The target is a GAF domain-containing protein from a Bdellovibrionales bacterium.

Target sequence: MSEHFLAYIRAHIEALREELGADAMSVYERDEEERVARLLAWAGEKPREIAPFDVPPVGTCAKTGKGILIEKKHERPKFRSLVIVPLEAHGEQFGVLNCASEKAEYFKSQKLLTAVRSVAEMLARQWSTPGTEHLH

Starting binder sequence: MIDVSEMSYEELLELIRRILEDDGEDPELRELMERLAGDFEIIRISEMKEEELTEEEKKWKRFLLQ

All structures and effects on binding described here are computed predictions, not measurements.

The first design applies L15Y/L36F to the starting binder, our initial template, and predicted affinity falls sharply. Binder L15 only grazes target S118, and tyrosine finds no lasting partner. F36 keeps the leucine's contacts with target T114, R117 and S118, adding E121 and a backbone hydrogen bond to R117. The contacts do not explain the drop, though either ring may crowd the binder's helices.

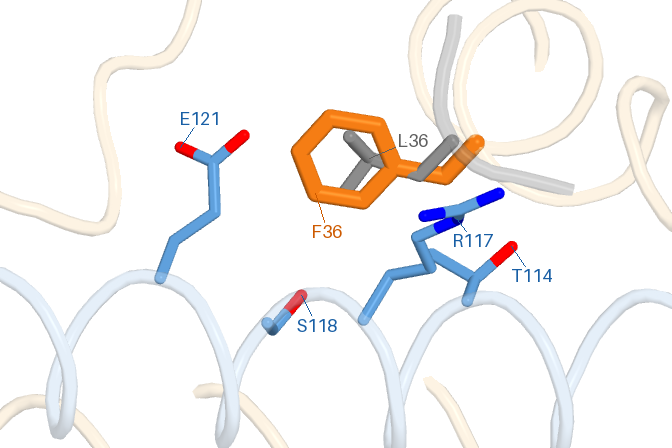
Binder edit L36F, with the old side chain in gray, the new one in orange, and target T114, R117, S118 and E121 in blue. Here and below, any dashes link polar atoms that lie close in one sampled model; the text goes by what most predictions agree on, which may be fewer bonds.

With I16L/L64K, predicted affinity holds steady. In the binder's first helix, position 16 stays against target L20 while trading E19 for A115 and V119, suggesting that either aliphatic shape suits this greasy patch. Binder position 64 meets the target only faintly before and after.

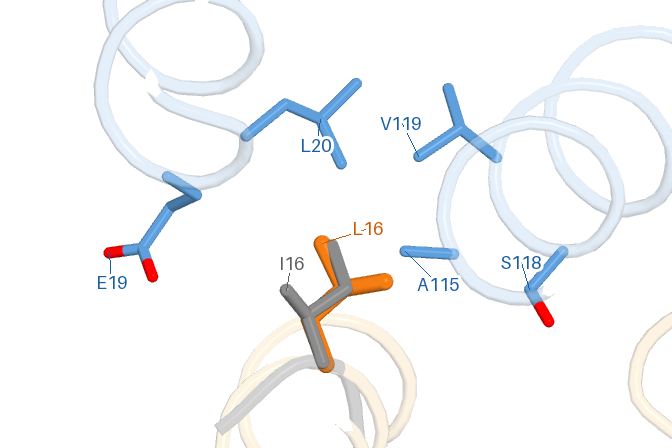
Binder edit I16L among target E19, L20, A115, S118 and V119.

L13H/L15R is expected to hurt badly. Binder H13 keeps the leucine's contact with target E19 and adds a hydrogen bond, while R15 reaches target S118 and M122. However, binder V4 and L12 both lose target S118. New contacts may not repay the cost of replacing helical leucines with polar residues.

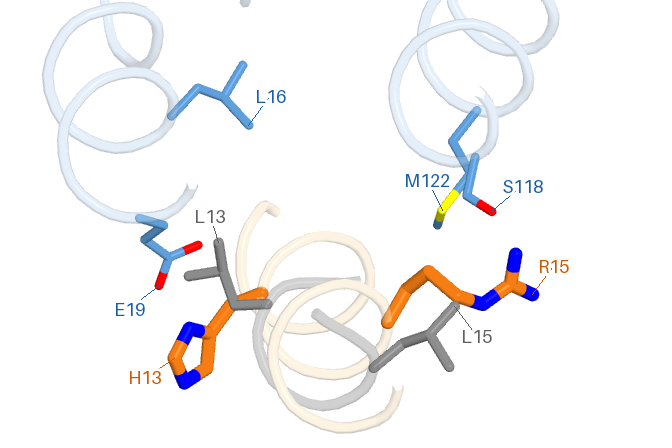
Binder edits L13H/L15R near target L16, E19, S118 and M122.

F63M/Q66R leaves predicted affinity about where it was. In the third helix, binder F63 lies against target P57, I70, K72 and L82, whereas methionine meets only P56. The binder's terminal residue loses its faint contacts. This end of the binder seems to contribute less than its contacts suggest.

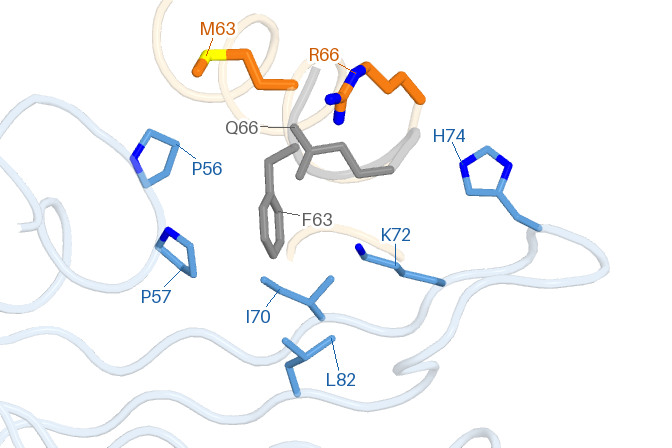
Binder edits F63M/Q66R with target P56, P57, I70, K72, H74 and L82.

Predicted affinity falls with L32A/I43M. Alanine in the second helix scarcely reaches target T114, where the leucine rested. In the binder's strand, M43 loses the isoleucine's backbone hydrogen bond to target L69 and its firm contact with I70. Beta-branched residues such as isoleucine favor strands, so weaker pairing is plausible, but either edit could be responsible.

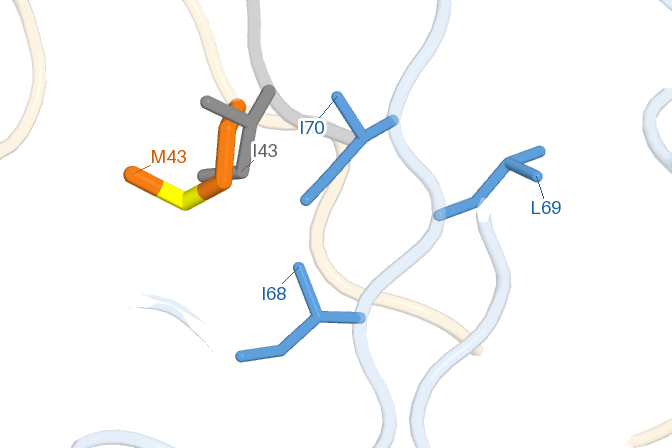
Binder edit I43M beside target I68, L69 and I70.

I42V/E56V is expected to make little difference. The smaller valine at binder position 42 still covers target L69, apparently well enough. Binder E56 only brushes target K63, so little is given up when valine loses that contact.

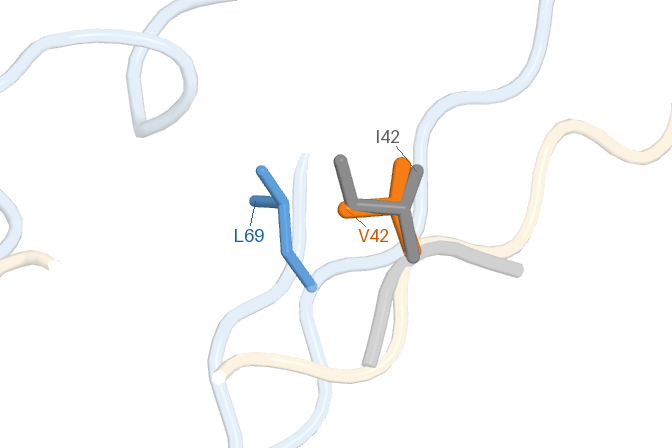
Binder edit I42V next to target L69.

For R17K/E41F, predicted affinity is essentially unchanged. Binder K17 sits more firmly against target E19 than the arginine does. F41 adds contact with target K66 and retains the hydrogen bonds to G67 and L69. Those bonds join backbone to backbone, which probably explains why a very different side chain is tolerated.

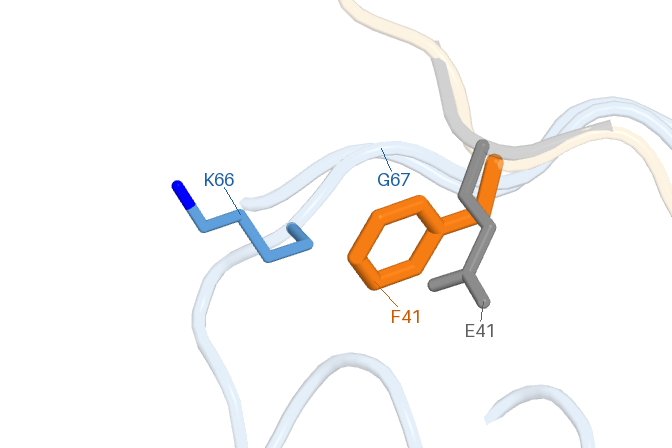
Binder edit E41F with target K66 and G67.

The design with E41I/K59N shows no clear change in predicted affinity. Isoleucine also preserves the strand pairing and touches target K66. Binder N59 gives up the lysine's salt bridge and hydrogen bond to target D54, suggesting that these are dispensable. Salt bridges often yield little when water competes for both charges.

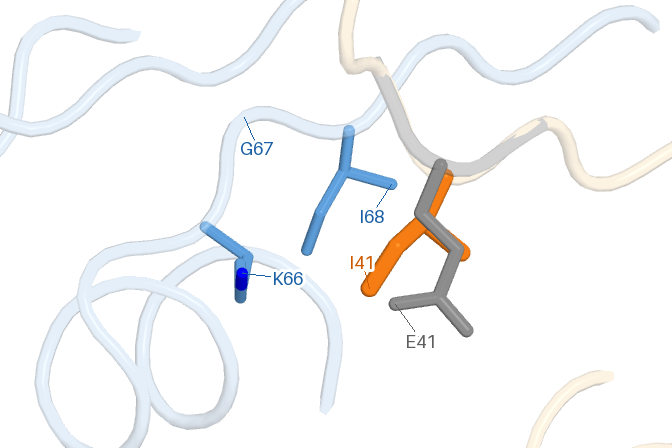
Binder edit E41I alongside target K66, G67 and I68.

L13I/L32K brings a large fall in predicted affinity. Binder I13 still touches target E19, and K32 keeps target T114 while gaining a salt bridge to E121. Elsewhere, binder I16 loses target L20. Isoleucine favors helices less than leucine does, and lysine puts a charge in a formerly hydrophobic spot; either might outweigh the new bridge.

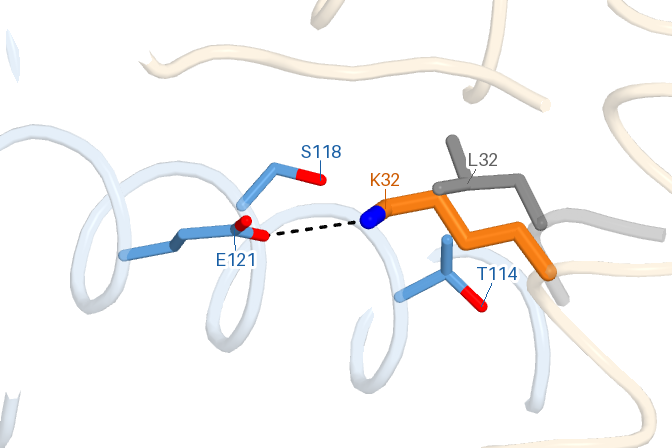
Binder edit L32K near target T114, S118 and E121.

E56I/K59L is expected neither to help nor to hurt. Binder I56 has no stable target partner, and L59 stays against target P56 without the lysine's bonds to D54. Again, that charge pair appears optional.

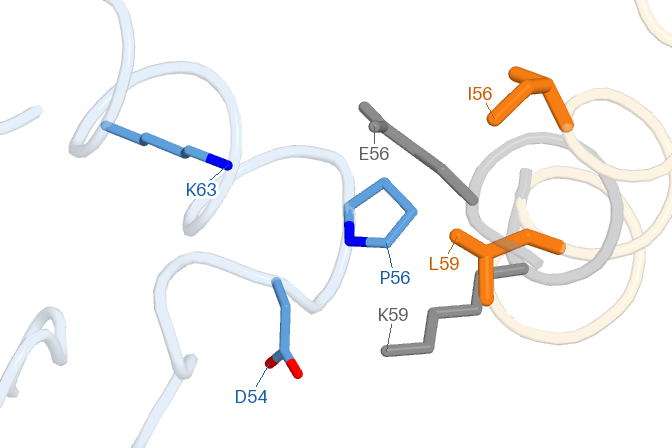
Binder edits E56I/K59L with target D54, P56 and K63.

Predicted affinity stays level with Y9F/M33F. Binder F9 retains target H12 and L16 and adds A15, so the tyrosine hydroxyl seems unnecessary. F33 meets target Q110, K111 and T114 just as methionine does, suggesting room for a ring there.

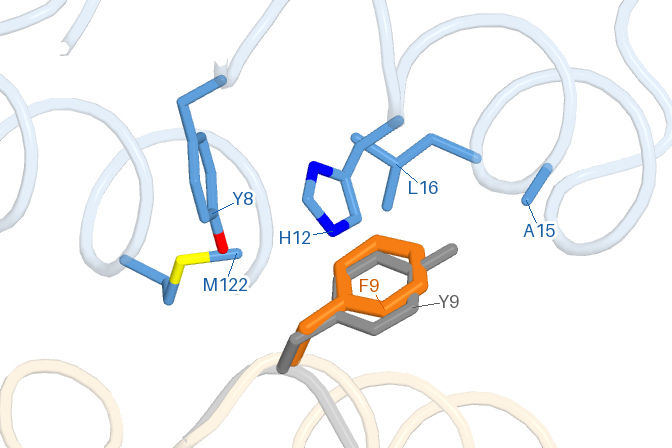
Binder edit Y9F among target Y8, H12, A15, L16 and M122.

With I42F/W60K, predicted affinity rises, and this design becomes the template. Binder F42 extends beyond target L69 to E71 and K108, whose side-chain carbons offer a surface for a ring. Along the same strand, I43 gains target I68, R44 forms a salt bridge with target E105, and I45 meets target I70. Meanwhile, binder K60 abandons the tryptophan's contacts with target P56, P57, T60, I68 and I70. The new ring may secure the strand, or removing tryptophan may make room for it; the paired edits cannot be separated.

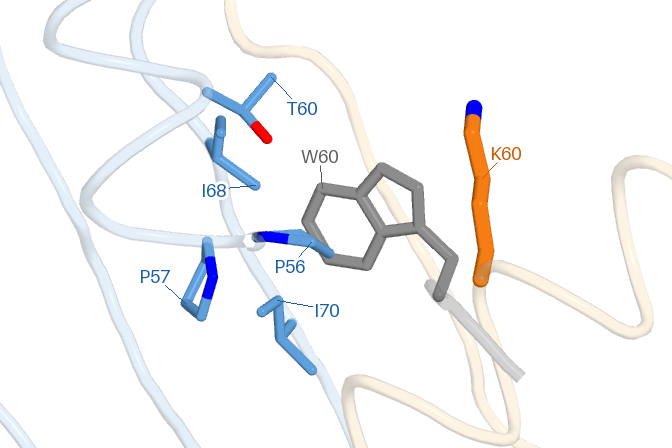
Binder edit W60K with target P56, P57, T60, I68 and I70.

On this template, Y9F/L12R is expected to hurt greatly. Binder L12 nestles against target S118, V119 and M122; arginine keeps only M122 and hydrogen bonds to target Y8 and Q126 instead. Binder F9 makes the same contacts as in the earlier, neutral design. Suspicion therefore falls on placing a charge at the largely hydrophobic site of position 12.

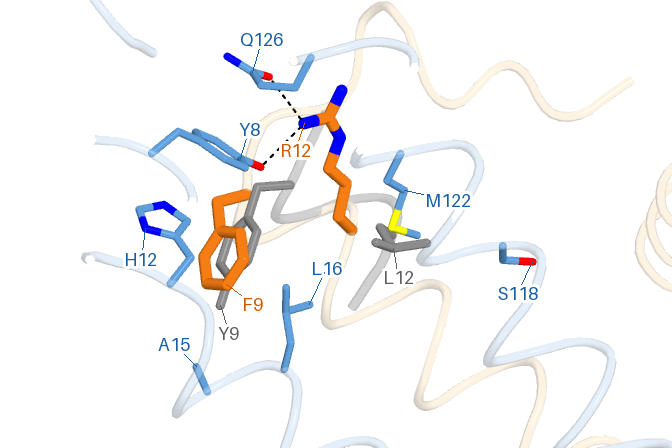
Binder edits Y9F/L12R near target Y8, H12, L16, S118, M122 and Q126.

V4P/S5G is expected to help, and both edits join the template. In the binder's opening loop, proline keeps the valine's contacts with target S118 and E121, while glycine loses the serine's backbone hydrogen bond to R125. Farther along, binder I16 gains target V119 and binder I19 gains target A115. A rigid proline beside a flexible glycine may let the first helix settle better, though neither edit is tested alone.

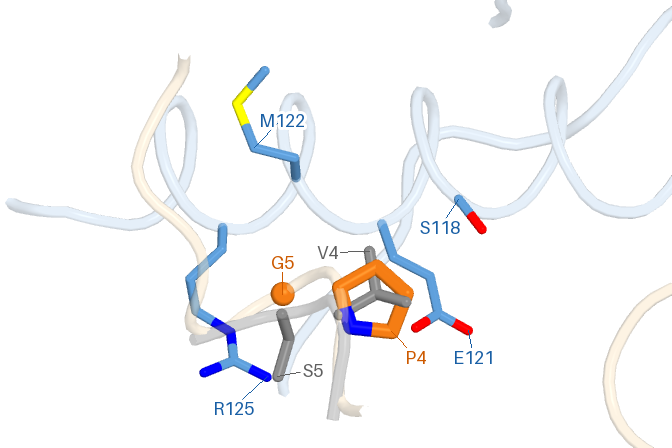
Binder edits V4P/S5G beside target S118, E121, M122 and R125.

Predicted affinity falls steeply with L12F/L13F. Binder F12 keeps the leucine's partners, and F13 spreads from target E19 onto A15 and L16. Yet binder I16 loses target L20 and V119, and binder Y9 loses target L16. The larger rings may prop the helix out of its close fit.

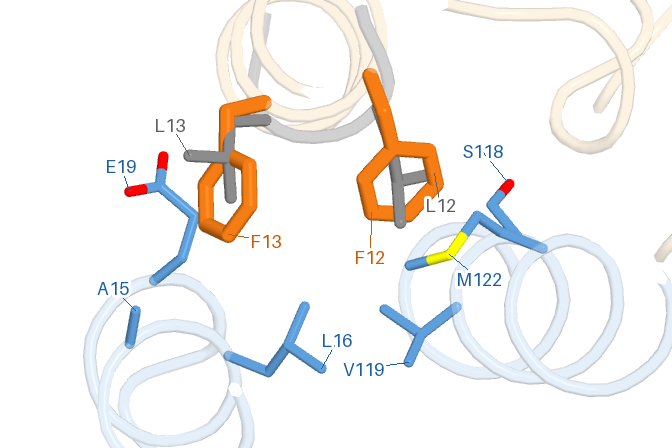
Binder edits L12F/L13F among target A15, L16, E19, S118, V119 and M122.

F40M/K59A is expected to hurt. Just before the strand, binder F40 occupies a site lined by target G67, I68, V83, V85, L113 and R117, and methionine loses V83, L113 and R117. Binder position 59 has no lasting target contact with either side chain, so poorer filling of this mostly hydrophobic pocket is the likelier cause.

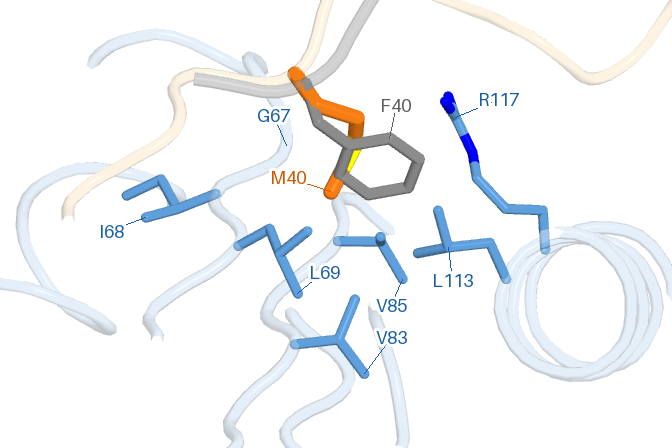
Binder edit F40M with target G67, I68, L69, V83, V85, L113 and R117.

Under L12F/D39K, predicted affinity falls. The binder shifts on the target, and although F12 adds target L16, binder I16 again loses target L20 and V119. Reversing the charge at binder position 39 trades a salt bridge with target K66 and a backbone hydrogen bond to R117 for a bridge to E121. Both bulk and charge could contribute.

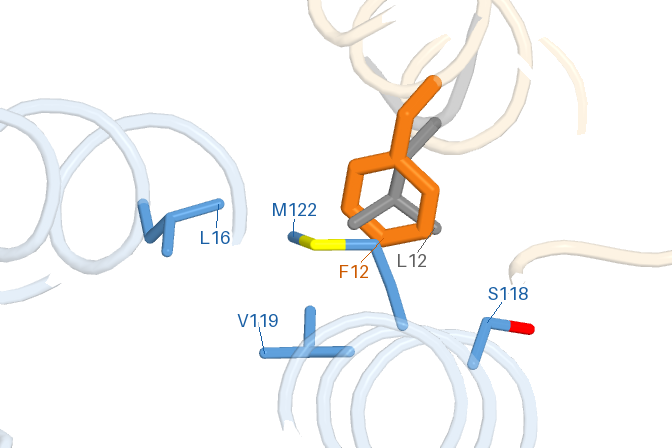
Binder edit L12F near target L16, S118, V119 and M122.

Y9L/L64P has little effect on predicted affinity. Binder L9 holds target H12 and L16 as tyrosine does, so a ring appears unnecessary. Binder P64 loses the leucine's contacts with target P56 and P57 and its backbone hydrogen bond to K72, further evidence that the third helix is forgiving.

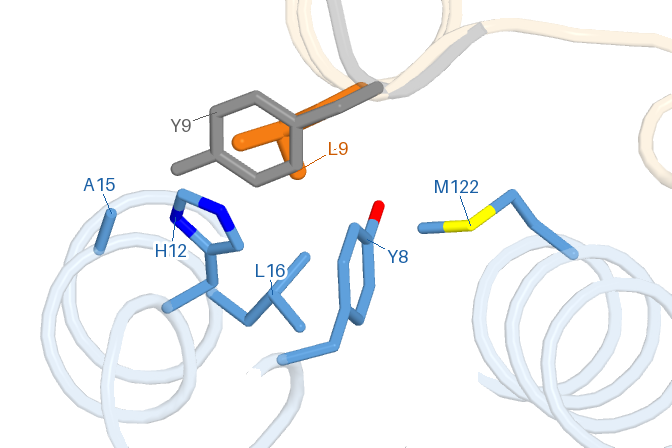
Binder edit Y9L among target Y8, H12, A15, L16 and M122.

L20F/F40M makes predicted affinity fall. Binder F20 keeps target L112 and the backbone hydrogen bond to K111, and now also leans on K111 and A115, but binder I16 loses target L20 and V119. M40 again misses target V83 and L113. The repeat points toward F40M, although the ring at position 20 may share the blame.

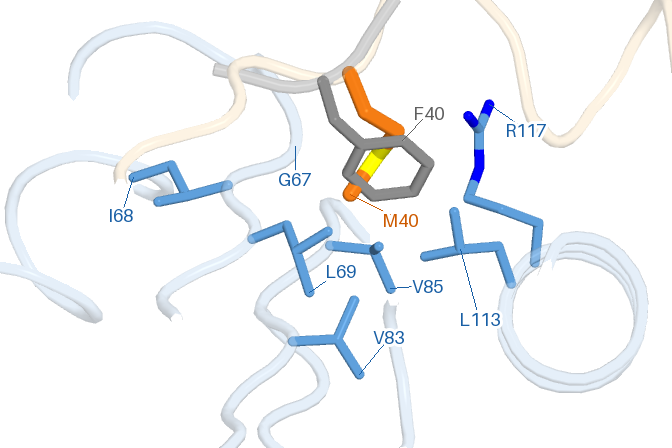
Binder edit F40M beside target G67, I68, L69, V83, V85, L113 and R117.

The best design by predicted affinity carries V4P/S5G/I42F/W60K, and its interface is modelled with confidence.

Final binder sequence: MIDPGEMSYEELLELIRRILEDDGEDPELRELMERLAGDFEFIRISEMKEEELTEEEKKKKRFLLQ

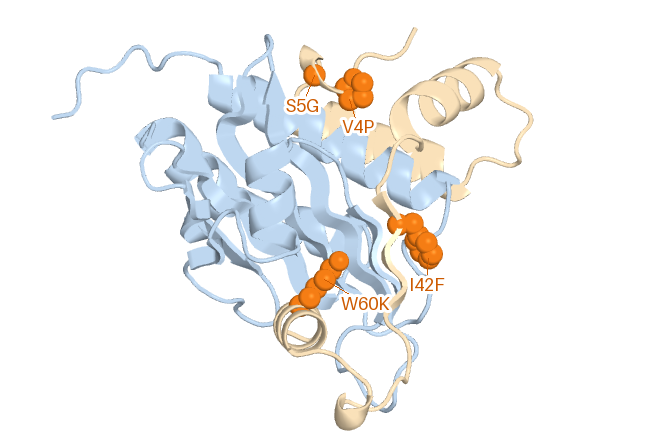
The final complex, with the target in pale blue, the binder in pale orange, and side chains that differ from the start as orange spheres.

The predictions favor a binder that combines closely fitting helices with a paired strand. Binder L12 and I16 cover the hydrophobic surface around target L20, V119 and M122. Leucine appears best among the residues tried at binder positions 12 and 13, while position 16 accepts isoleucine or leucine. Every design that loses the contact between binder I16 and target L20 is expected to bind less well. The predictions also favor keeping binder L15, along with L32 and L36 over target T114, although all this evidence comes from paired edits.

At binder position 40, phenylalanine is favored for reaching target V83 and L113. Binder positions 41 to 45 should keep their backbone pairing with the target stretch from G67 to K73. Position 41 accepts varied side chains, and the best design has an aromatic ring at 42 and beta-branched isoleucine at 43. I42F/W60K and V4P/S5G are each supported as a pair, while binder position 9 accepts different hydrophobic residues and the third helix tolerates many changes.

The changes to avoid, according to the predictions, are charge or extra bulk at those helical leucines, a slimmer side chain at binder position 40, and edits that loosen the strand. A new hydrogen bond or salt bridge is no assurance of higher predicted affinity when the hydrophobic fit around it suffers.